# Fitting a minibinder to a DUF2753 family protein

This site on a DUF2753 family protein from Gammaproteobacteria posed a problem of mixed chemistry. Its helices presented aliphatic and aromatic side chains bordered by both acids and bases, so a binder had to cover a greasy surface while accommodating charges of either sign.

Target sequence: MDRINNEMTLQQPRYKNDYLNNSERFYRETIYHLEKKLAVQPKCLDSLYDWIASYHELAVIYEQKEDVLMAQKCLLIPHQSMLYMALNFKDDKEWEQVALSAINLTLPKLMAFAEVHPPCEQCMQELNSQLALIENNKKRHH

Starting minibinder, 91 residues: NEEEKKKEKIRPFKFKMVLIVRRLALEYDEIVEEYGITEEEFIELLKEAFEKEIEDDDEDDDVKEEMKEIFEEGMERLEALIEQYREMQKQ

A model of the two together, with the target as the first chain:
């Protein structure tokens, strides 16, 4: 027991990096395949939420690798995609509503990340502007 | 009807561009380092690939023209995202 634990502890940094690299590859491949599926079936909600979740898991992986910038990018991508969809697909109310519902998942992750890893001043102003825009849209929907 | 058929072609392409542009911006540094190209060369390769794909497509000309507009908007957004990420790396 103790000899096995000591061996694993001695190799922990290398073992952890292999796990993180394998997990990164898995989620990058998962995102790629989900994007191909969404390009054909864009209203497949299970795939859309899996795509968001995969980016969020990739962000956790990059945060554990101490790559804060890549982690931030992985949180921004699904959020900015859903924000763009909500603002630019208004002729399809189903898409607009899906995007607004998805933003309830993406925005809290960004805000929580920003508390731990404060972004630049310009990046923070952009997040606050997006929050204000989303709250105005919620008031119109009640 | 013809209008709904066009929307069924355009919306998936527009959504595809939203997803791909942001993933390409994430992967940009790895791609240009692997191929040893500049930003301008990368964007030009994407434009050439799209133009070949659209020329081989048998869709109506008005659908193709709207896809070209969406693609051009996507490339402008890609360039803006690359610049945004470059600025983030300086900090």
């Amino acid at each position: 027991m103790d000899r096995i634990n000591n061996e694993m502890t001695l190799q922990q940094p290398r073992y952890k990096n292999d796990y993180l690299n394998n997990s990164e590859r898995f989620y990058r491949e998962t995102i790629y395949h989900l994007e191909k599926k969404l390009a054909v079936q864009p209203k497949c909600l299970d795939s859309l939420y899996d795509w968001i979740a995969s980016y969020h898991e990739l962000a956790v992986i990059y945060e554990q690798k101490e790559d804060v910038l890549m982690a931030q990018k992985c949180l921004l991508i699904p959020h900015q995609s859903m924000l763009y969809m909500a603002l630019n697909f208004k002729d399809d109310k189903e898409w607009e509503q899906v995007a607004l519902s998805a933003i309830n998942l993406t925005l809290p992750k960004l805000m929580a990340f920003a508390e731990v890893h404060p972004p630049c001043e310009q990046c923070m102003q952009e997040l606050n502007s997006q929050l204000a825009l989303i709250e105005n849209n919620k008031k119109r929907h009640h | 009807n013809e209008e709904e058929k066009k929307k069924e072609k355009i919306r998936p392409f527009k959504f595809k561009m939203v997803l791909i542009v942001r993933r390409l911006a994430l992967e940009y540094d790895e791609i240009v380092e692997e191929y040893g190209i500049t930003e301008e060369e990368f964007i030009e390769l994407l434009k050439e690939a799209f133009e070949k794909e659209i020329e081989d497509d048998d869709e109506d000309d008005d659908v193709k023209e709207e896809m070209k507009e969406i693609f051009e908007e996507g490339m402008e957004r890609l360039e803006a995202l690359i610049e945004q990420y470059r600025e983030m790396q300086k900090q």

Nothing was measured experimentally; all structures and binding effects were computational predictions. Each trial changed the baseline, meaning the best binder up to that point.

## Trial 1: R23F

Arg23, on binder helix 1, lay against target Glu35 and formed a salt bridge with it. Our model suggested that R23F hindered recognition of the target. The variant could not be placed reliably, but losing the charge pair was a plausible cause.

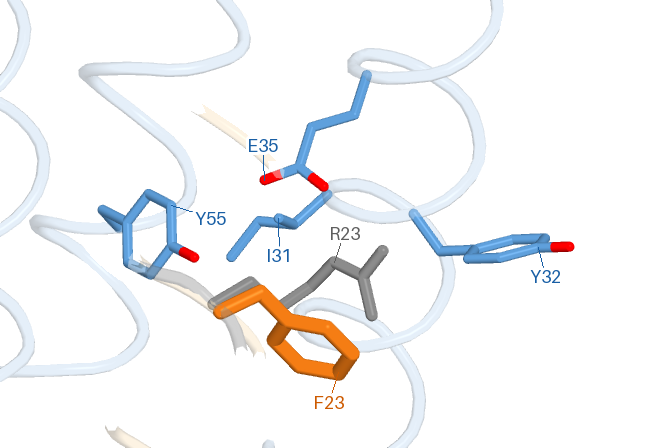
R23F laid onto the baseline pose, with the old side chain gray, the new one orange, and target Ile31, Tyr32, Glu35 and Tyr55 blue. Here and below, any dashes link polar atoms that lie close in one sampled model; the text goes by what most predictions agree on, which may be fewer bonds.

## Trial 2: K14L

Lys14, on binder helix 1, touched target Phe89 and hydrogen-bonded to the backbone of target Asn88. In the K14L variant, predicted binding was far stronger, and it became the baseline. Leucine kept the Phe89 contact without the hydrogen bond. A nonpolar side chain probably suited this aromatic patch because it avoided the cost of partly burying a charge.

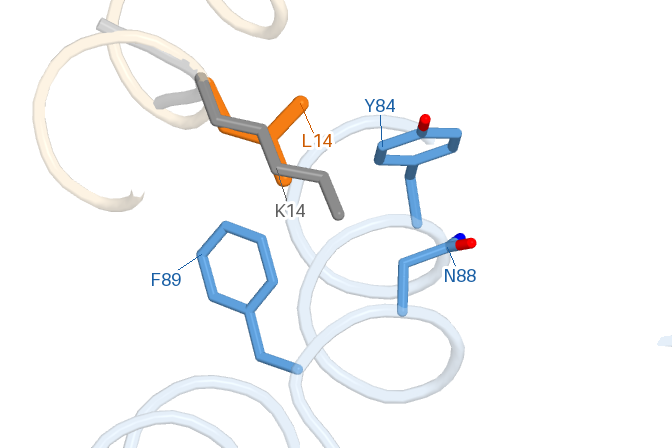
K14L beside target Tyr84, Asn88 and Phe89.

## Trial 3: K16E/L26Y/R77K

On binder helix 1, Lys16 touched target Ala39, and Leu26 sat against target Met70, Lys73 and Ile77; Arg77 on helix 3 grazed target Tyr84. The variant was expected to bind far less tightly than the baseline. No dependable pose emerged. Tyrosine may have crowded the leucine's site, but the three effects could not be separated.

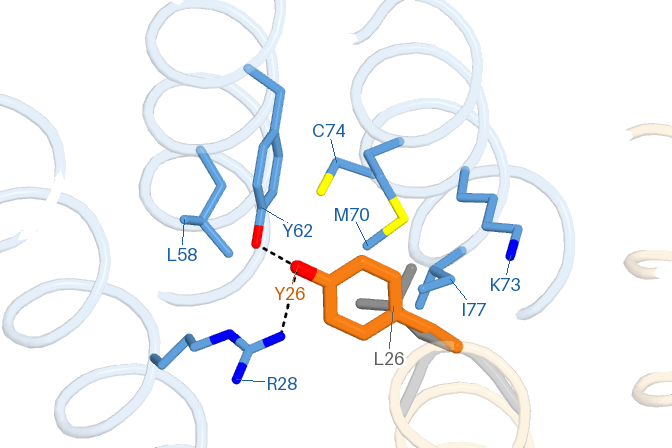
L26Y among target residues including Met70, Lys73 and Ile77.

## Trial 4: R11I/F15L/E30L

Along binder helix 1, Arg11 paired with target Asp91 and Asp92, and Glu30 with target Arg28. Binder Phe15 nestled among target Leu38, Pro42, Met82, Met85 and Trp95. Our model suggested that these changes greatly hindered recognition.

Ile11 touched target Pro42, Asp92 and Trp95, Leu15 no longer reached Met82 or Trp95, and Leu30 only brushed Arg28. The salt bridges disappeared, as did one from binder Lys7 to Asp91. A new one from binder Glu27 to Arg28 apparently could not offset the lost pairing and packing.

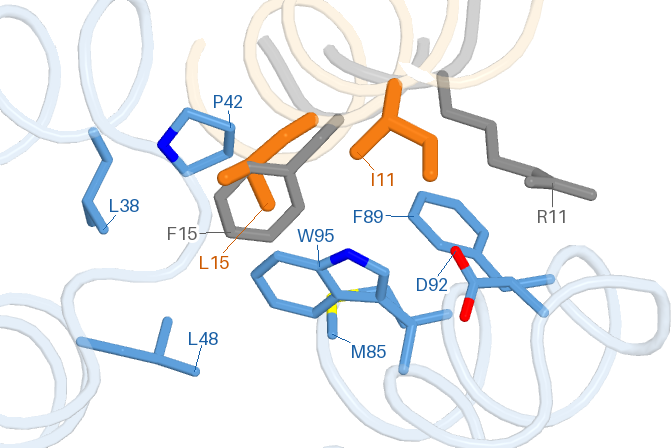
F15L and R11I near target Leu38, Pro42, Met85, Asp92 and Trp95.

## Trial 5: L26D

Binder Leu26 rested on target Met70, Lys73 and Ile77. In the L26D variant, modelled binding was far weaker than in the baseline. Its placement was uncertain, but a short, charged side chain probably fitted this largely nonpolar patch poorly, even with a lysine nearby.

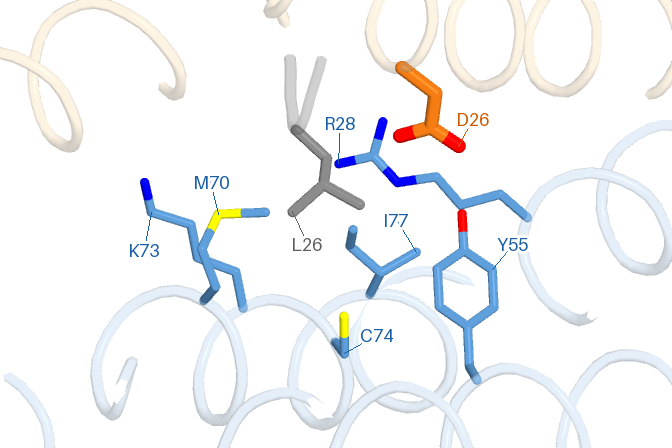
L26D laid onto the baseline pose near target Met70, Lys73 and Ile77.

## Trial 6: Q89L

Gln89, on binder helix 3, leaned on target Leu69. The Q89L variant was predicted to bind far less tightly than the baseline. Pairing two leucines might have seemed favorable, and without a trustworthy pose the contacts offered no explanation.

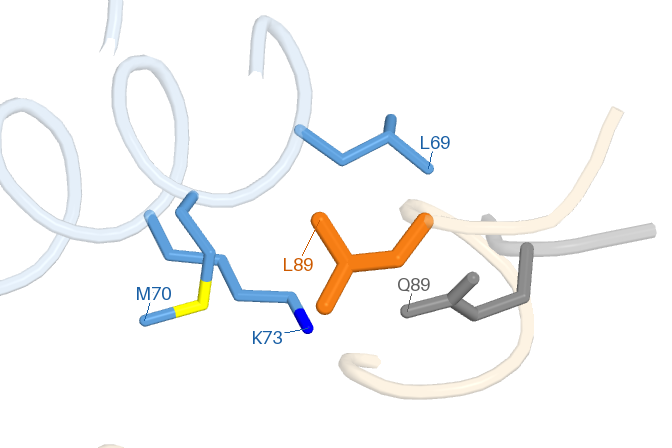
Q89L laid onto the baseline pose beside target Leu69, Met70 and Lys73.

## Trial 7: R23K

This change kept the positive charge with which binder Arg23 engaged target Glu35. Our model suggested that R23K severely hindered recognition. No reliable complex was obtained. Charge alone seemed insufficient, perhaps because lysine lacks arginine's reach and its flat, branched hydrogen-bonding group.

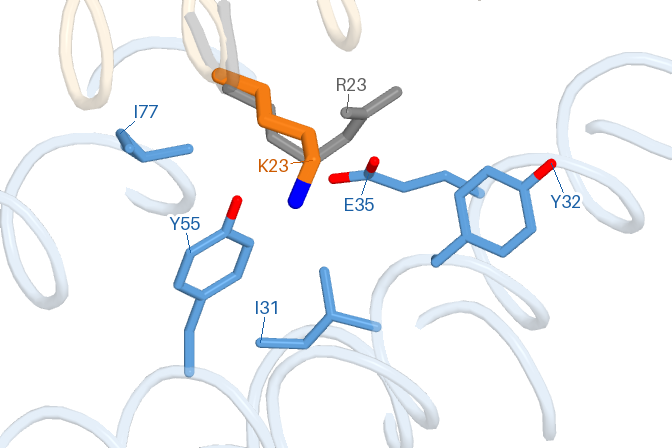
R23K near target Ile31, Tyr32, Glu35 and Tyr55.

## Trial 8: R11L/P12D/F15I

Binder Arg11 bridged to target Asp91 and Asp92, Pro12 touched target Pro42, and Phe15 occupied the adjoining hydrophobic pocket. In this variant, computed binding was far weaker than in the baseline. The new contacts could not be established, though lost charge pairs and poorer pocket filling may both have contributed.

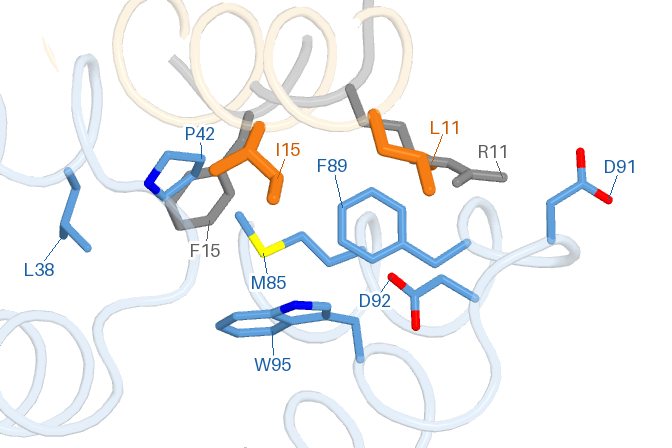
F15I and R11L near target Pro42, Met85, Asp91, Asp92 and Trp95.

## Trial 9: E27Y/E40D/Q89D

Glu27 on binder helix 1 grazed target Arg28, Glu40 on helix 2 had no lasting target contact, and Gln89 touched target Leu69. The variant was expected to bind more tightly than the baseline, and all three changes were carried forward.

Tyr27 lay against target Arg28 and Met70 and hydrogen-bonded to target Tyr62. Asp89 kept the Leu69 contact and added a salt bridge to target Lys73, while Asp40 remained uninvolved. Binder Glu30 also no longer sat close to the like charge of target Glu24. The new contacts at 27 and 89 plausibly helped, but neither change was tested alone.

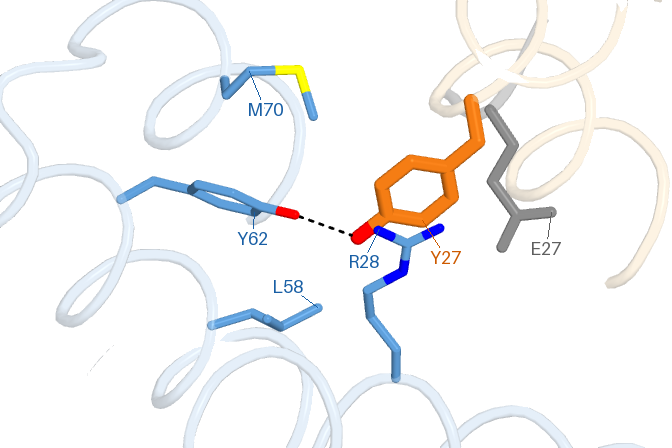
E27Y with target Arg28, Leu58, Tyr62 and Met70.

## Trial 10: R11H/F15Y/R23F

Binder Arg11 and Arg23 held target acids on either side of the pocket occupied by Phe15. Our model suggested that replacing all three greatly hindered recognition. The binder shifted: His11 met target Lys138, Tyr15 brushed target Leu131, Phe23 met target Leu110, and Pro12 left target Pro42. The original residues probably helped to locate helix 1.

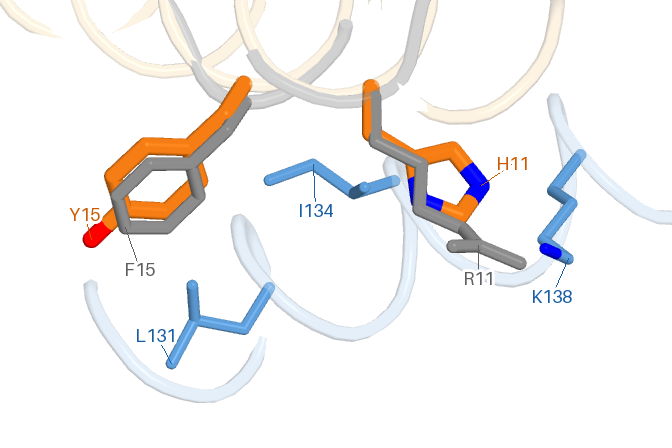
F15Y and R11H near target Leu131, Ile134 and Lys138, with the old binder laid onto the new pose.

## Trial 11: R11S/L14A/L81S

Binder Arg11 paired with target Asp91 and Asp92, Leu14 covered target Tyr84 and Phe89, and Leu81 on helix 3 grazed target Gln80. In this variant, predicted binding was far weaker than in the baseline.

Ser11 scarcely reached target Trp95, and Ala14 and Ser81 made no persistent contact. The pose moved, separating binder Lys7 from target Asp91 and binder Asp89 from target Leu69. Together, the smaller side chains probably offered too little to hold it.

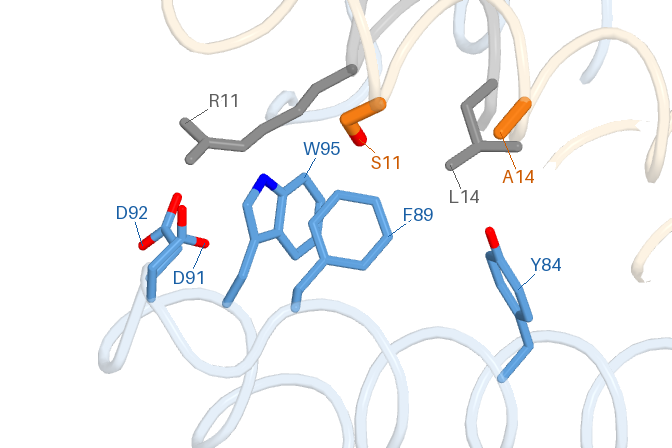
R11S and L14A near target Tyr84, Phe89, Asp91, Asp92 and Trp95.

## Trial 12: L26I/E30G/D89T

Binder Leu26 touched target Met70, Lys73 and Ile77, while Glu30 and Asp89 paired with target Arg28 and Lys73, respectively. The variant was predicted to bind far less tightly than the baseline. Its pose was unresolved. Removing two acids may have hurt, as may introducing residues less suited to a helix, especially glycine.

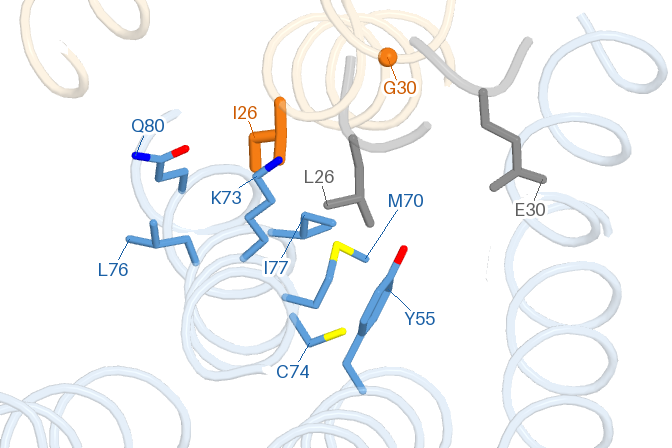
L26I and E30G with target residues including Met70, Lys73 and Ile77.

## Trial 13: R11L/F15W/L81Q

Binder Arg11 engaged target Asp91 and Asp92; Phe15 contacted target Leu38, Pro42, Met85 and Trp95; and Leu81 skimmed target Gln80. Our model suggested that the changes hindered recognition.

Trp15 additionally reached target Leu48, Ser81 and Met82, Leu11 touched target Pro42 and Phe89, and Gln81 still skimmed Gln80. Binder Arg22 gained hydrogen bonds to target Gln80 and Ser81, while binder Asp89 left target Leu69. Losing Arg11's salt bridges may have outweighed the added contacts, and tryptophan's own effect remained unknown.

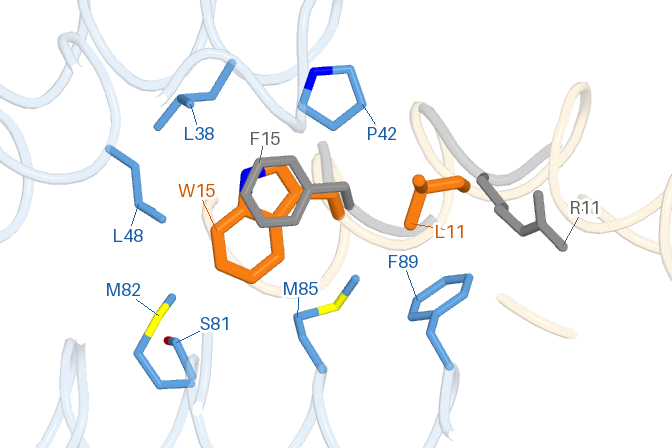
F15W and R11L among target Leu38, Pro42, Leu48, Met82 and Phe89.

## Trial 14: E87K

Glu87, on binder helix 3, had no regular partner on the target. In the E87K variant, modelled binding was about as strong as in the baseline, which was retained. Lysine found no partner either, which probably explained why reversing the charge mattered little.

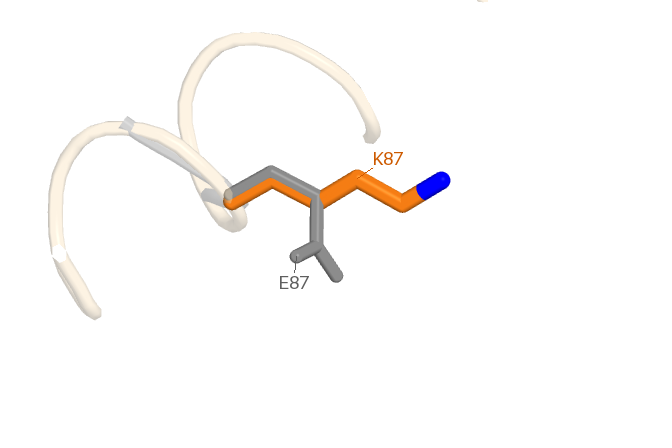
E87K, with no target residue close enough to be drawn.

## Trial 15: L14Y/Q84S/Y85F

Binder Leu14 covered target Tyr84 and Phe89; on binder helix 3, Gln84 grazed target Gln80 and Tyr85 lay against target Lys73. The variant was expected to bind about as well as the baseline and was not adopted.

Tyr14 kept both contacts, hydrogen-bonded to Tyr84 and reached target Met85 and Asn88. Phe85 added target Ile77, binder Arg22 added target Ser81, and Ser84 had no steady partner. Position 14 apparently had room for a ring, though the extra contacts brought no net predicted gain.

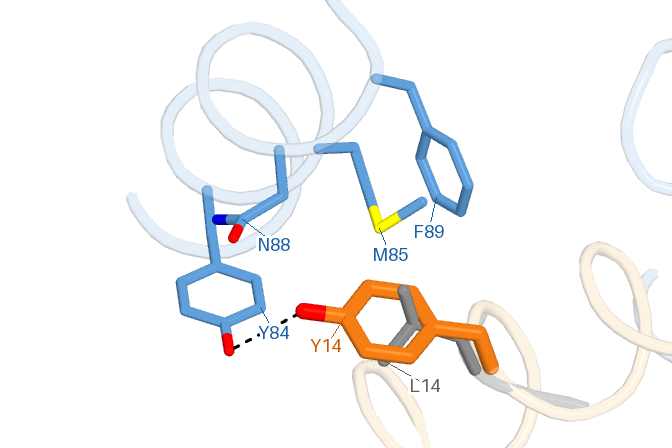
L14Y beside target Tyr84, Met85, Asn88 and Phe89.

## Trial 16: R23M

Methionine put a long, uncharged chain where binder Arg23 had paired with target Glu35. Our model suggested that R23M severely hindered recognition. As with phenylalanine and lysine, no credible pose resulted, implying that this position depended on both arginine's shape and its charge.

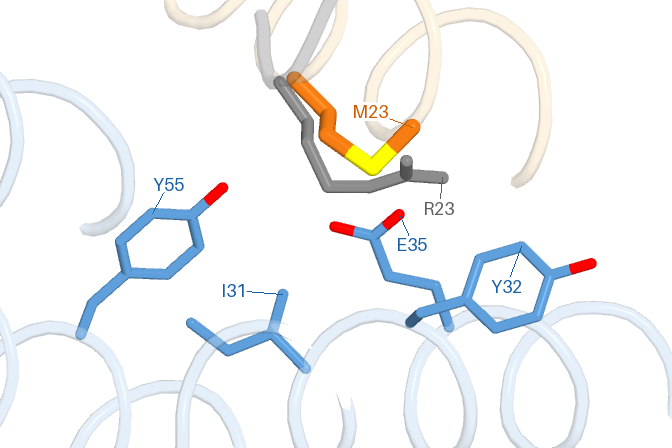
R23M laid onto the baseline pose near target Ile31, Tyr32, Glu35 and Tyr55.

## Trial 17: Q84N

Binder Gln84 made only glancing contact with target Gln80. In the Q84N variant, computed binding was about as strong as in the baseline, which stayed in place. The shorter asparagine lost that contact, which had probably contributed little.

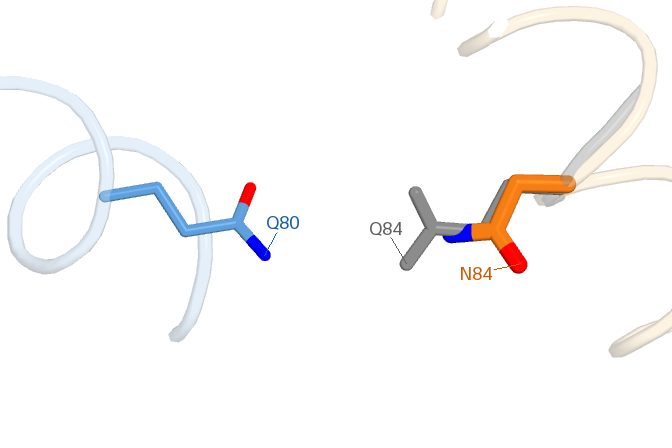
Q84N near target Gln80.

## Trial 18: Q91M

Gln91, at the binder's nonhelical tail, rested on target Cys120. The Q91M variant was predicted to bind about as well as the baseline and was not kept. Methionine only brushed Cys120, and binder Asp89 lost touch with target Leu69, suggesting that neither contact was decisive.

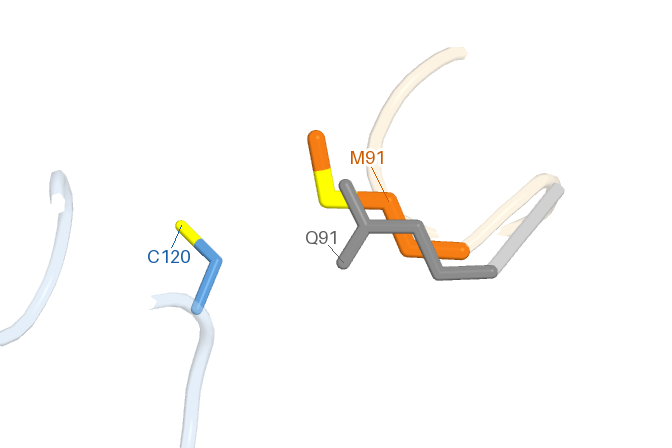
Q91M beside target Cys120.

## K14L/E27Y/E40D/Q89D

The best design combined the changes from trials 2 and 9 and was predicted to bind far better than the starting design, with a confidently modelled interface.

Final sequence: NEEEKKKEKIRPFLFKMVLIVRRLALYYDEIVEEYGITEDEFIELLKEAFEKEIEDDDEDDDVKEEMKEIFEEGMERLEALIEQYREMDKQ

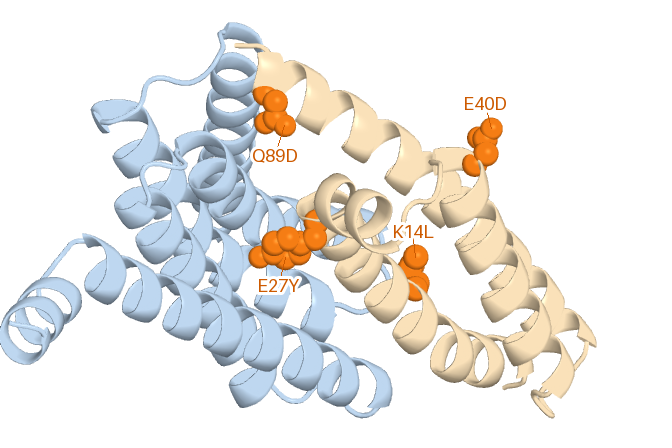
The whole final complex, with the target pale blue, the binder pale orange, and side chains that differ from the start as orange spheres.

The predictions favored a binder whose helix 1 laid a hydrophobic face on the target: leucine at 14 against target Tyr84 and Phe89, phenylalanine at 15 in the pocket by target Trp95, and leucine at 26 against target Met70 and Ile77. Binder Val18 and Leu19 completed that face but were never varied. Arginine was specifically preferred at 23, opposite target Glu35. Arg11, opposite target Asp91 and Asp92, also appeared important, although it and Phe15 were changed only in combinations. At the rim, binder Tyr27 near target Tyr62 and Asp89 near target Lys73 were favored as part of one set of changes.

The predictions argued against replacing Arg23, even with lysine, and against lysine at 14, aspartate at 26 or leucine at 89. Combinations that gave up salt bridges fared poorly even when they added packing, while the changes tried at binder positions 84, 87 and 91 made little difference.